A minibinder against a Spaetzle domain-containing protein from Atta

The starting design was a 65-residue helical minibinder that laid its first and fourth helices across strands and loops of a Spaetzle domain-containing protein from Atta. All structures and binding changes described here were computed, not measured.

Target sequence: MLAKNSSLLHYAYEDVIALSPRLDNEEEPLCLSMERLIRPKTAINVKNQWMYIVQAGKNFFQSIRIEACKEQDGKCRMIDNFAEGYVTMCKQKYIYRELSAISEGGEIVRDYFRLPASCCCHVQFQAIEEKARIRSIS

Starting binder: SDFDEMAEDLLQQAAEISRSQGYSDELVESVKNDPGNRRRFRELLRDESMSSALRFFVRTVKENQ

Helix 1 ran along target residues Y52 to N59 and reached I102 and E104, while helix 4 lay against the target's F60 and G106 to I108. Throughout, substituted residues belong to the binder, and the partners they touch belong to the target.

The first variant combined D9V and E16Y in helix 1. D9 had touched target A56 and hydrogen-bonded to the G57 backbone, while E16 touched Y52 and formed a salt bridge with K41. Judged against the start, the pair diminished predicted binding. No reliable pose emerged, perhaps because valine cannot make that hydrogen bond, nor tyrosine that bridge.

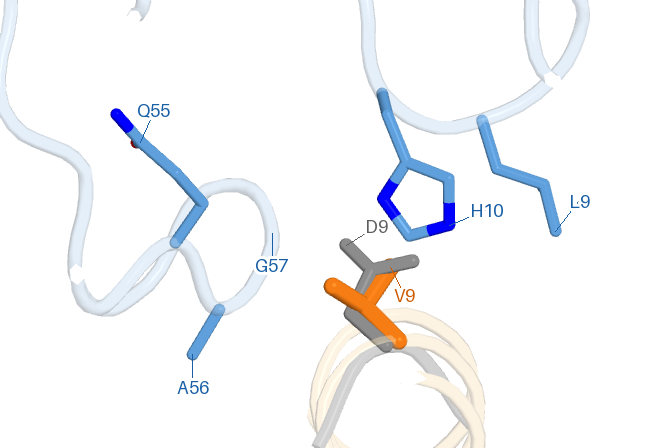
D9V overlaid on the earlier pose near target A56 and G57, with the old side chain gray, the new orange and target residues blue. Dashes in these pictures mark polar contacts in a single prediction; the description keeps to bonds found in a majority of the models.

Next came I17N and V58S. I17 had rested on target Y52 and I102, and V58, in helix 4, grazed E104. With both introduced, the design became a weaker predicted binder. Its placement was uncertain, and polar side chains may have covered this surface poorly.

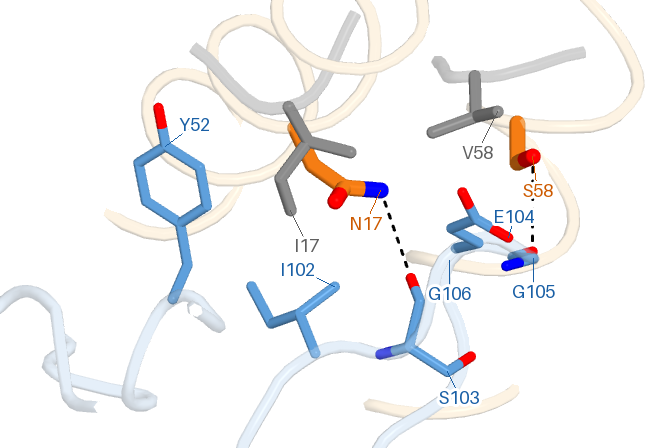
I17N and V58S near target Y52, I102 and E104.

Q21R and S51E replaced residues that hydrogen-bonded to the target backbone, at E104 and I108 respectively. This variant was expected to bind more weakly than the start. It found no dependable pose; glutamate, lacking serine's hydroxyl, probably could not keep the I108 bond.

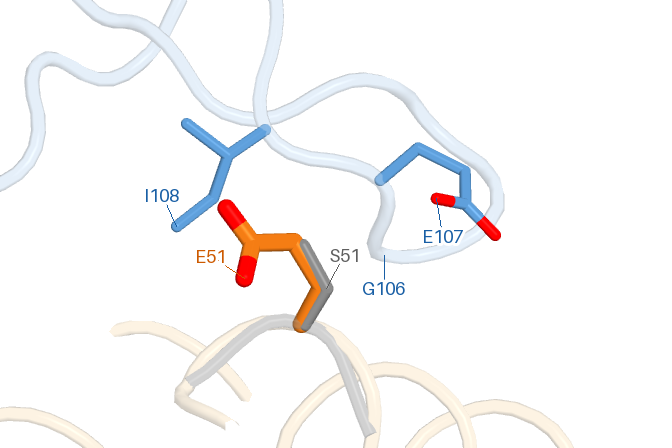
S51E overlaid near target E107 and I108.

S51E was also paired with Q13M, where glutamine had hydrogen-bonded to the backbone of target I53 and Q55 and touched I102. The sequence was modelled as binding more loosely. Its position was unresolved, and both substitutions plausibly removed backbone anchors.

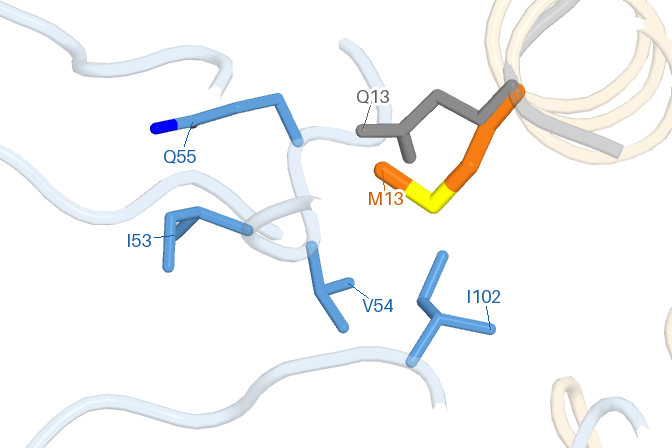
Q13M overlaid near target I53, Q55 and I102.

L11M and I17V changed one residue with no steady target contact and one lying on Y52 and I102. Against the start, the variant ranked far higher for predicted binding, and both substitutions were carried forward. M11 still had no steady partner, while V17 kept its contacts and added E104. A smaller nonpolar side chain may have let the helix settle, though neither change was tested alone.

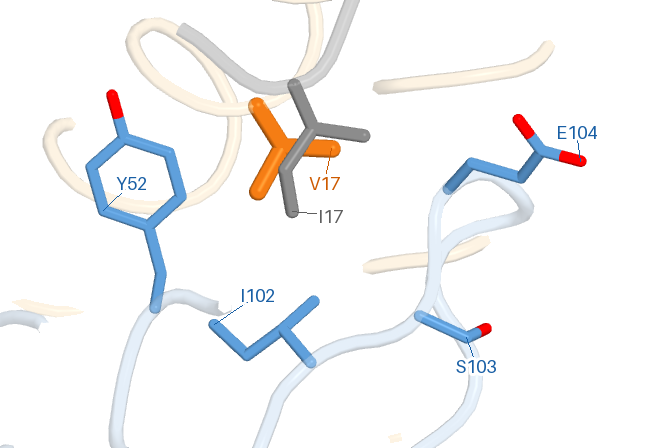
I17V near target Y52, I102 and E104.

V17T and V58D altered that valine and another, which now lay on target G105 and G106. The pair sharply impaired predicted binding relative to the best design so far. No trustworthy pose remained, possibly because burying a hydroxyl and a charge is costly.

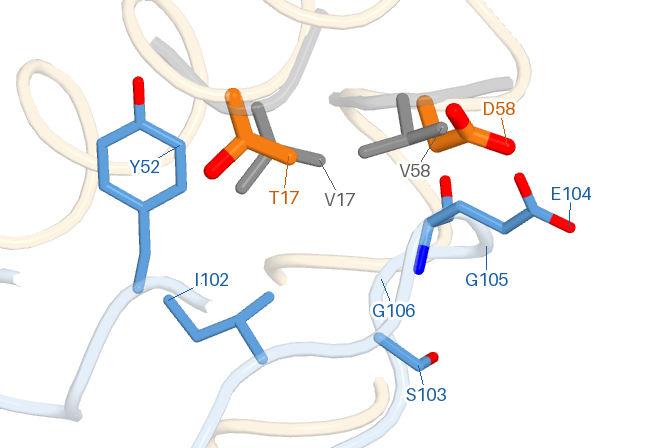
V17T and V58D overlaid near target Y52, I102, G105 and G106.

Q13I and R55K replaced the glutamine bonded to target I53 and Q55 and an arginine salt-bridged to E107. Together they conferred greatly diminished binding in the prediction. K55 kept the bridge and added G106, whereas I13 touched Q55 and I102 without hydrogen bonds, which suggests position 13 as the likelier cause.

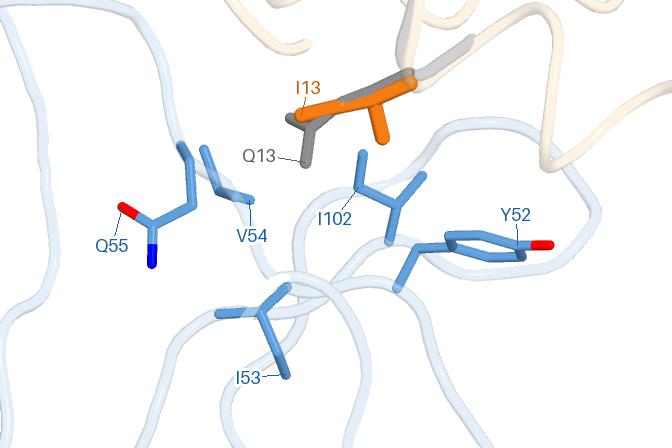
Q13I near target I53, Q55 and I102.

Q21D and R55I changed residues lying against target E104 and E107. Once they were introduced, the modelled binder became much weaker. It could not be placed reliably; adding a negative charge and removing a positive one beside two glutamates probably hurt.

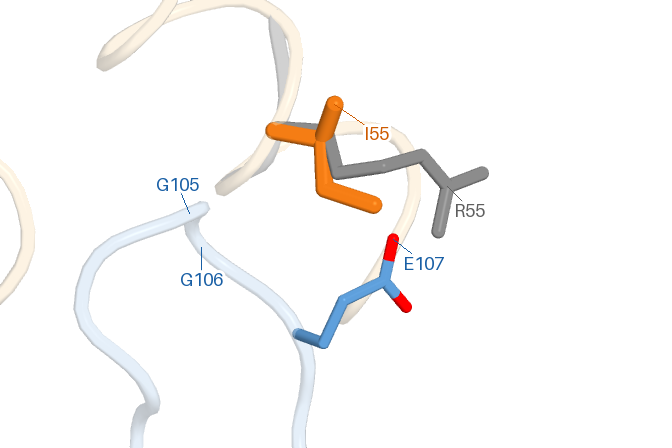
R55I overlaid near target G106 and E107.

S51E and R55K addressed the hydrogen bond to target I108 and the bridge to E107. Far weaker binding was expected of this variant, and its pose was uncertain. Since lysine had preserved the bridge before, suspicion fell on the new glutamate near acidic E107.

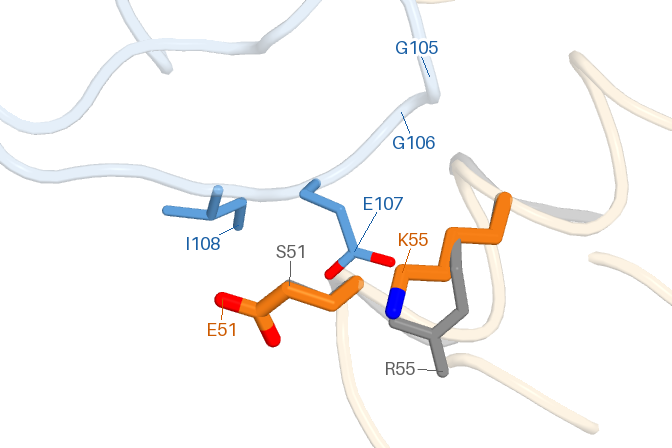
S51E and R55K overlaid near target E107 and I108.

V17L came with L54S. V17 had touched target Y52, I102 and E104, and L54 had covered I102, G106 and I108. The sequence was predicted to bind more tightly and became the best design so far. L17 lay on Y52 and I102, and S54 hydrogen-bonded to the G106 backbone. Binder R55 gained a backbone bond to G106, M50 reached V54 and S51 settled against I108, while L10 and Q21 lost some packing. Serine may have let helix 4 approach more closely, but the credit belongs to the pair.

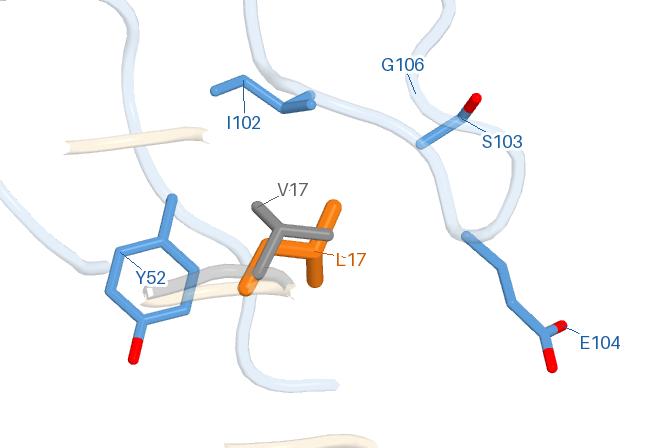
V17L near target Y52 and I102.

L10R and M50Q followed. L10 had only brushed target V54, A56 and I108, while M50 nestled against V54, F60 and I108. The variant ranked far lower for computed binding. No clear pose appeared, presumably because polar groups suit this hydrophobic patch poorly.

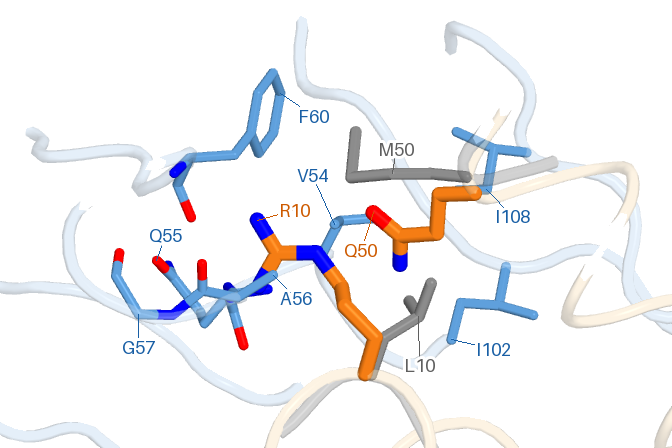
L10R and M50Q overlaid near target V54, F60 and I108.

D2Q and Q13Y replaced an aspartate grazing target K58 and N59 and the glutamine bonded to I53 and Q55. They impaired predicted binding. Q2 hydrogen-bonded to N59, and Y13 kept the I53 bond and reached A56 but lost the Q55 bond. Contacts of binder E5, M6 and D9 shifted, suggesting that the ring displaced helix 1.

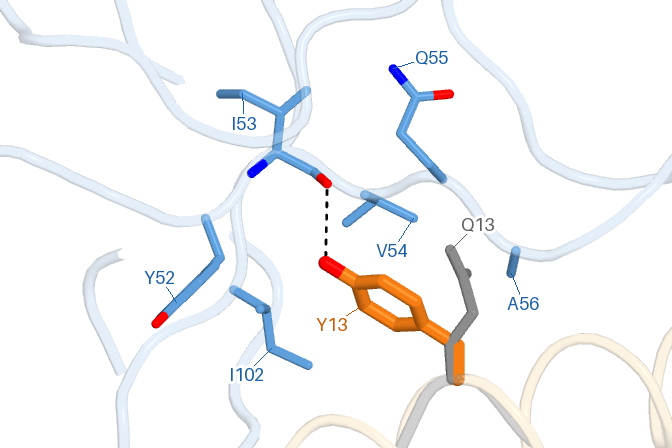
Q13Y near target I53, Q55 and A56, with the old binder overlaid on the new pose.

L10F and S51V changed the leucine at the hydrophobic patch's edge and the serine bonded to target I108. Judged against the best design so far, they greatly reduced modelled binding. Placement was unreliable; valine offers no hydroxyl, and phenylalanine may have crowded the interface.

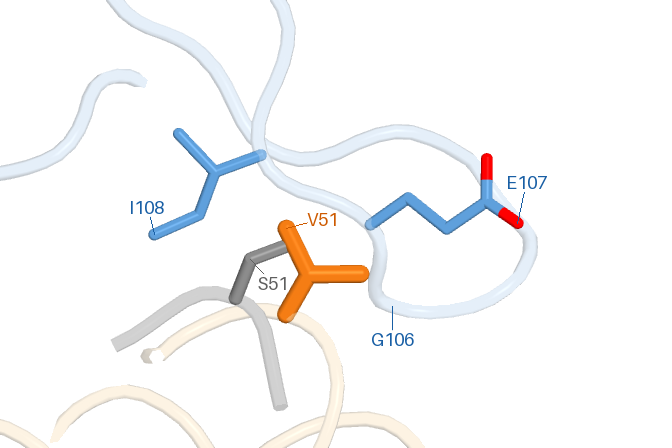
S51V near target E107 and I108.

A14V and L17K altered an alanine skimming target I102 and the leucine on Y52 and I102. With them, the binder became weaker in the prediction. V14 still only skimmed I102, while K17 kept leucine's partners and hydrogen-bonded to the S103 and E104 backbone. Binder Q13 lost I102, M50 lost I108 and E5 lost its bridge to K58, which may have outweighed the gains.

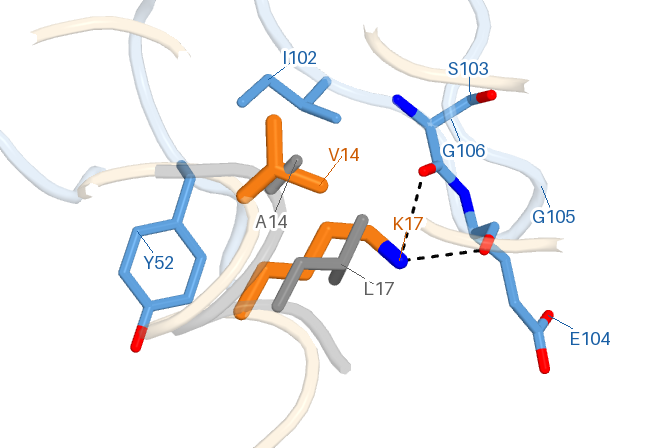
A14V and L17K near target Y52, I102, S103 and E104.

Q13Y returned with R59M, changing the glutamine bonded to target I53 and Q55 and an arginine that just reached E107. This variant was expected to bind far more weakly. Y13 again lost the Q55 bond, M59 grazed G105, and binder M50 left V54. The missing bond probably contributed, but the contacts do not explain so large a drop.

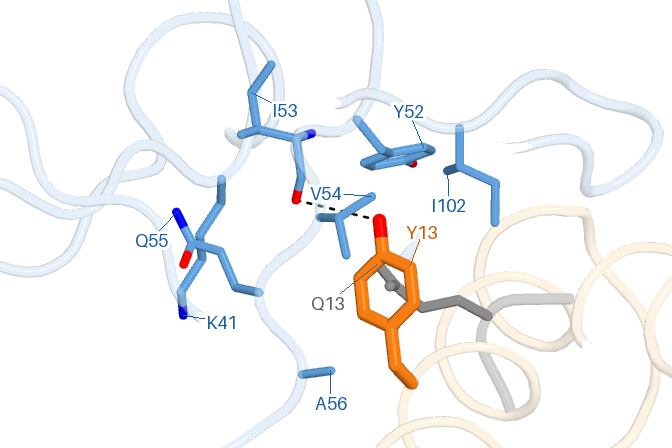
Q13Y near target I53, V54 and Q55.

E5S and L17M replaced a glutamate that touched target G57 and bridged to K58, and the leucine on Y52 and I102. The sequence bound more loosely in the prediction. S5 scarcely reached G57, M17 added S103 and E104, and binder M6 and Q13 lost A56 and I102 respectively. Losing the salt bridge was a plausible cause.

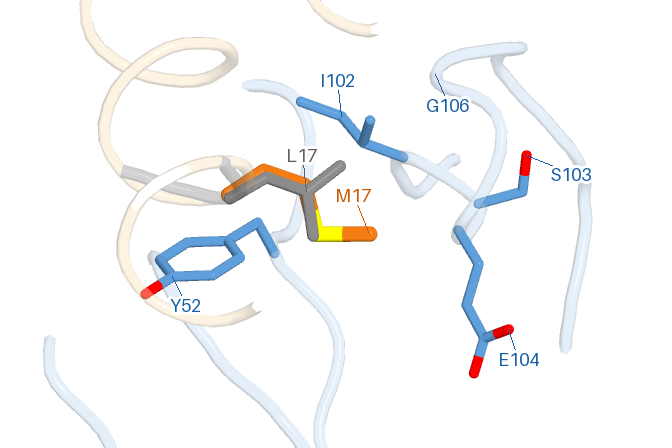
L17M near target Y52, I102 and E104.

E5N and S51Y changed the partners of target K58 and I108. Compared with the best design so far, the variant ranked far lower for predicted binding. Its pose was unresolved; asparagine carries no charge, and tyrosine was probably too bulky for serine's place.

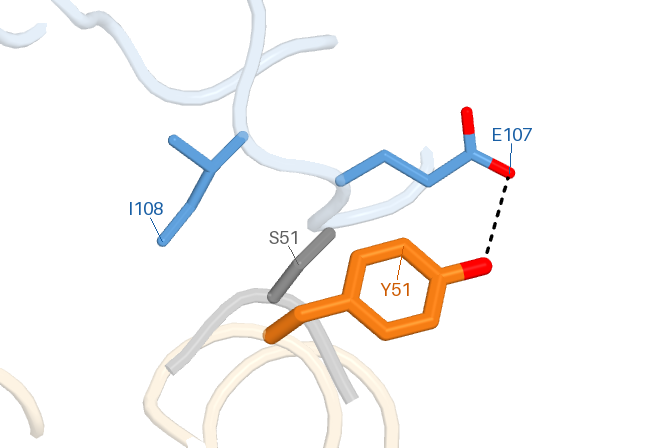
S51Y near target E107 and I108.

Q13F and R55Q replaced the glutamine bonded to target I53 and Q55 and the arginine lying on E107. The pair impaired computed binding. The binder's new glutamine kept its backbone bond to G106 and touched E107. F13 lay on target V54, Q55, A56 and I102, and neighboring helix 1 contacts shifted. Its packing apparently could not replace the lost hydrogen bonds.

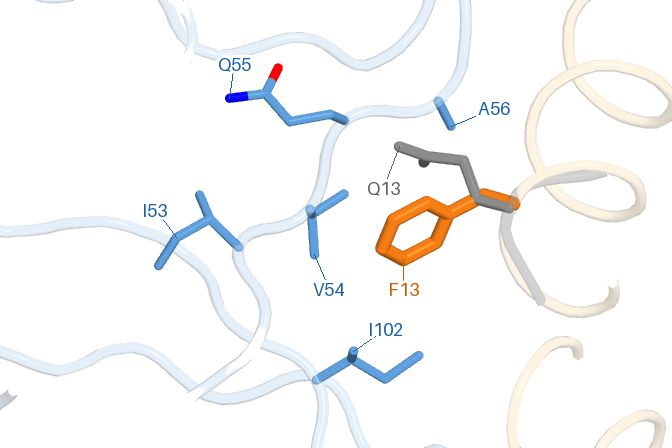
Q13F near target I53, Q55 and I102, with the old binder overlaid on the new pose.

E16F and M50W changed residues resting on target Y52 and on V54, F60 and I108, respectively. They conferred much poorer predicted binding. No convincing pose emerged, and rigid tryptophan may not have fitted where flexible methionine did.

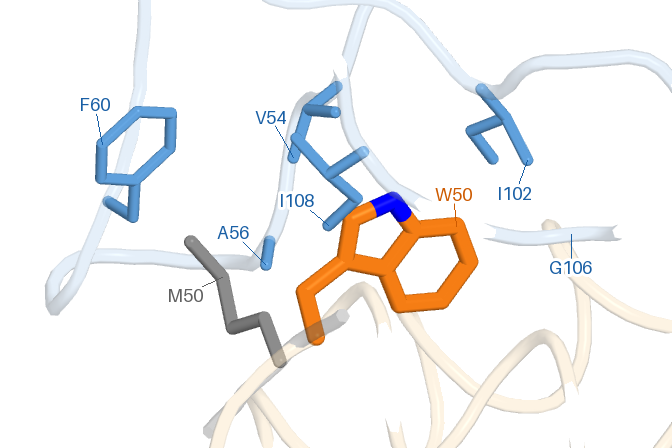
M50W overlaid near target V54, F60 and I108.

The best design overall was the V17L and L54S variant, which differed from the start by L11M, I17L and L54S. It had a confidently modelled interface and was predicted to bind far better than the start.

Final binder: SDFDEMAEDLMQQAAELSRSQGYSDELVESVKNDPGNRRRFRELLRDESMSSASRFFVRTVKENQ

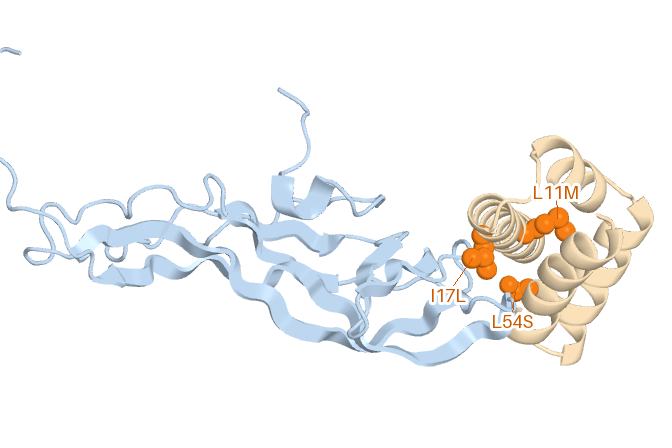
The final complex, with the target pale blue, the binder pale orange and the side chains that differ from the start as orange spheres.

Because substitutions came in pairs, the preferences at single positions remain inferences. The predictions favor a binder that hydrogen-bonds to the target's backbone, with glutamine at 13 for I53 and Q55, and small serines at 51 and 54 for I108 and G106. Around these they favor moderate nonpolar side chains: leucine or valine at 17 on target Y52 and I102, methionine at 50 on V54, F60 and I108, and valine at 58 on G105 and G106. They also favor keeping binder E5, D9, E16, Q21 and R55. They disfavor aromatic or aliphatic replacements at 13, larger residues at 51, polar groups at 17, 50 or 58, tryptophan at 50, and new negative charge beside the target's E104 and E107.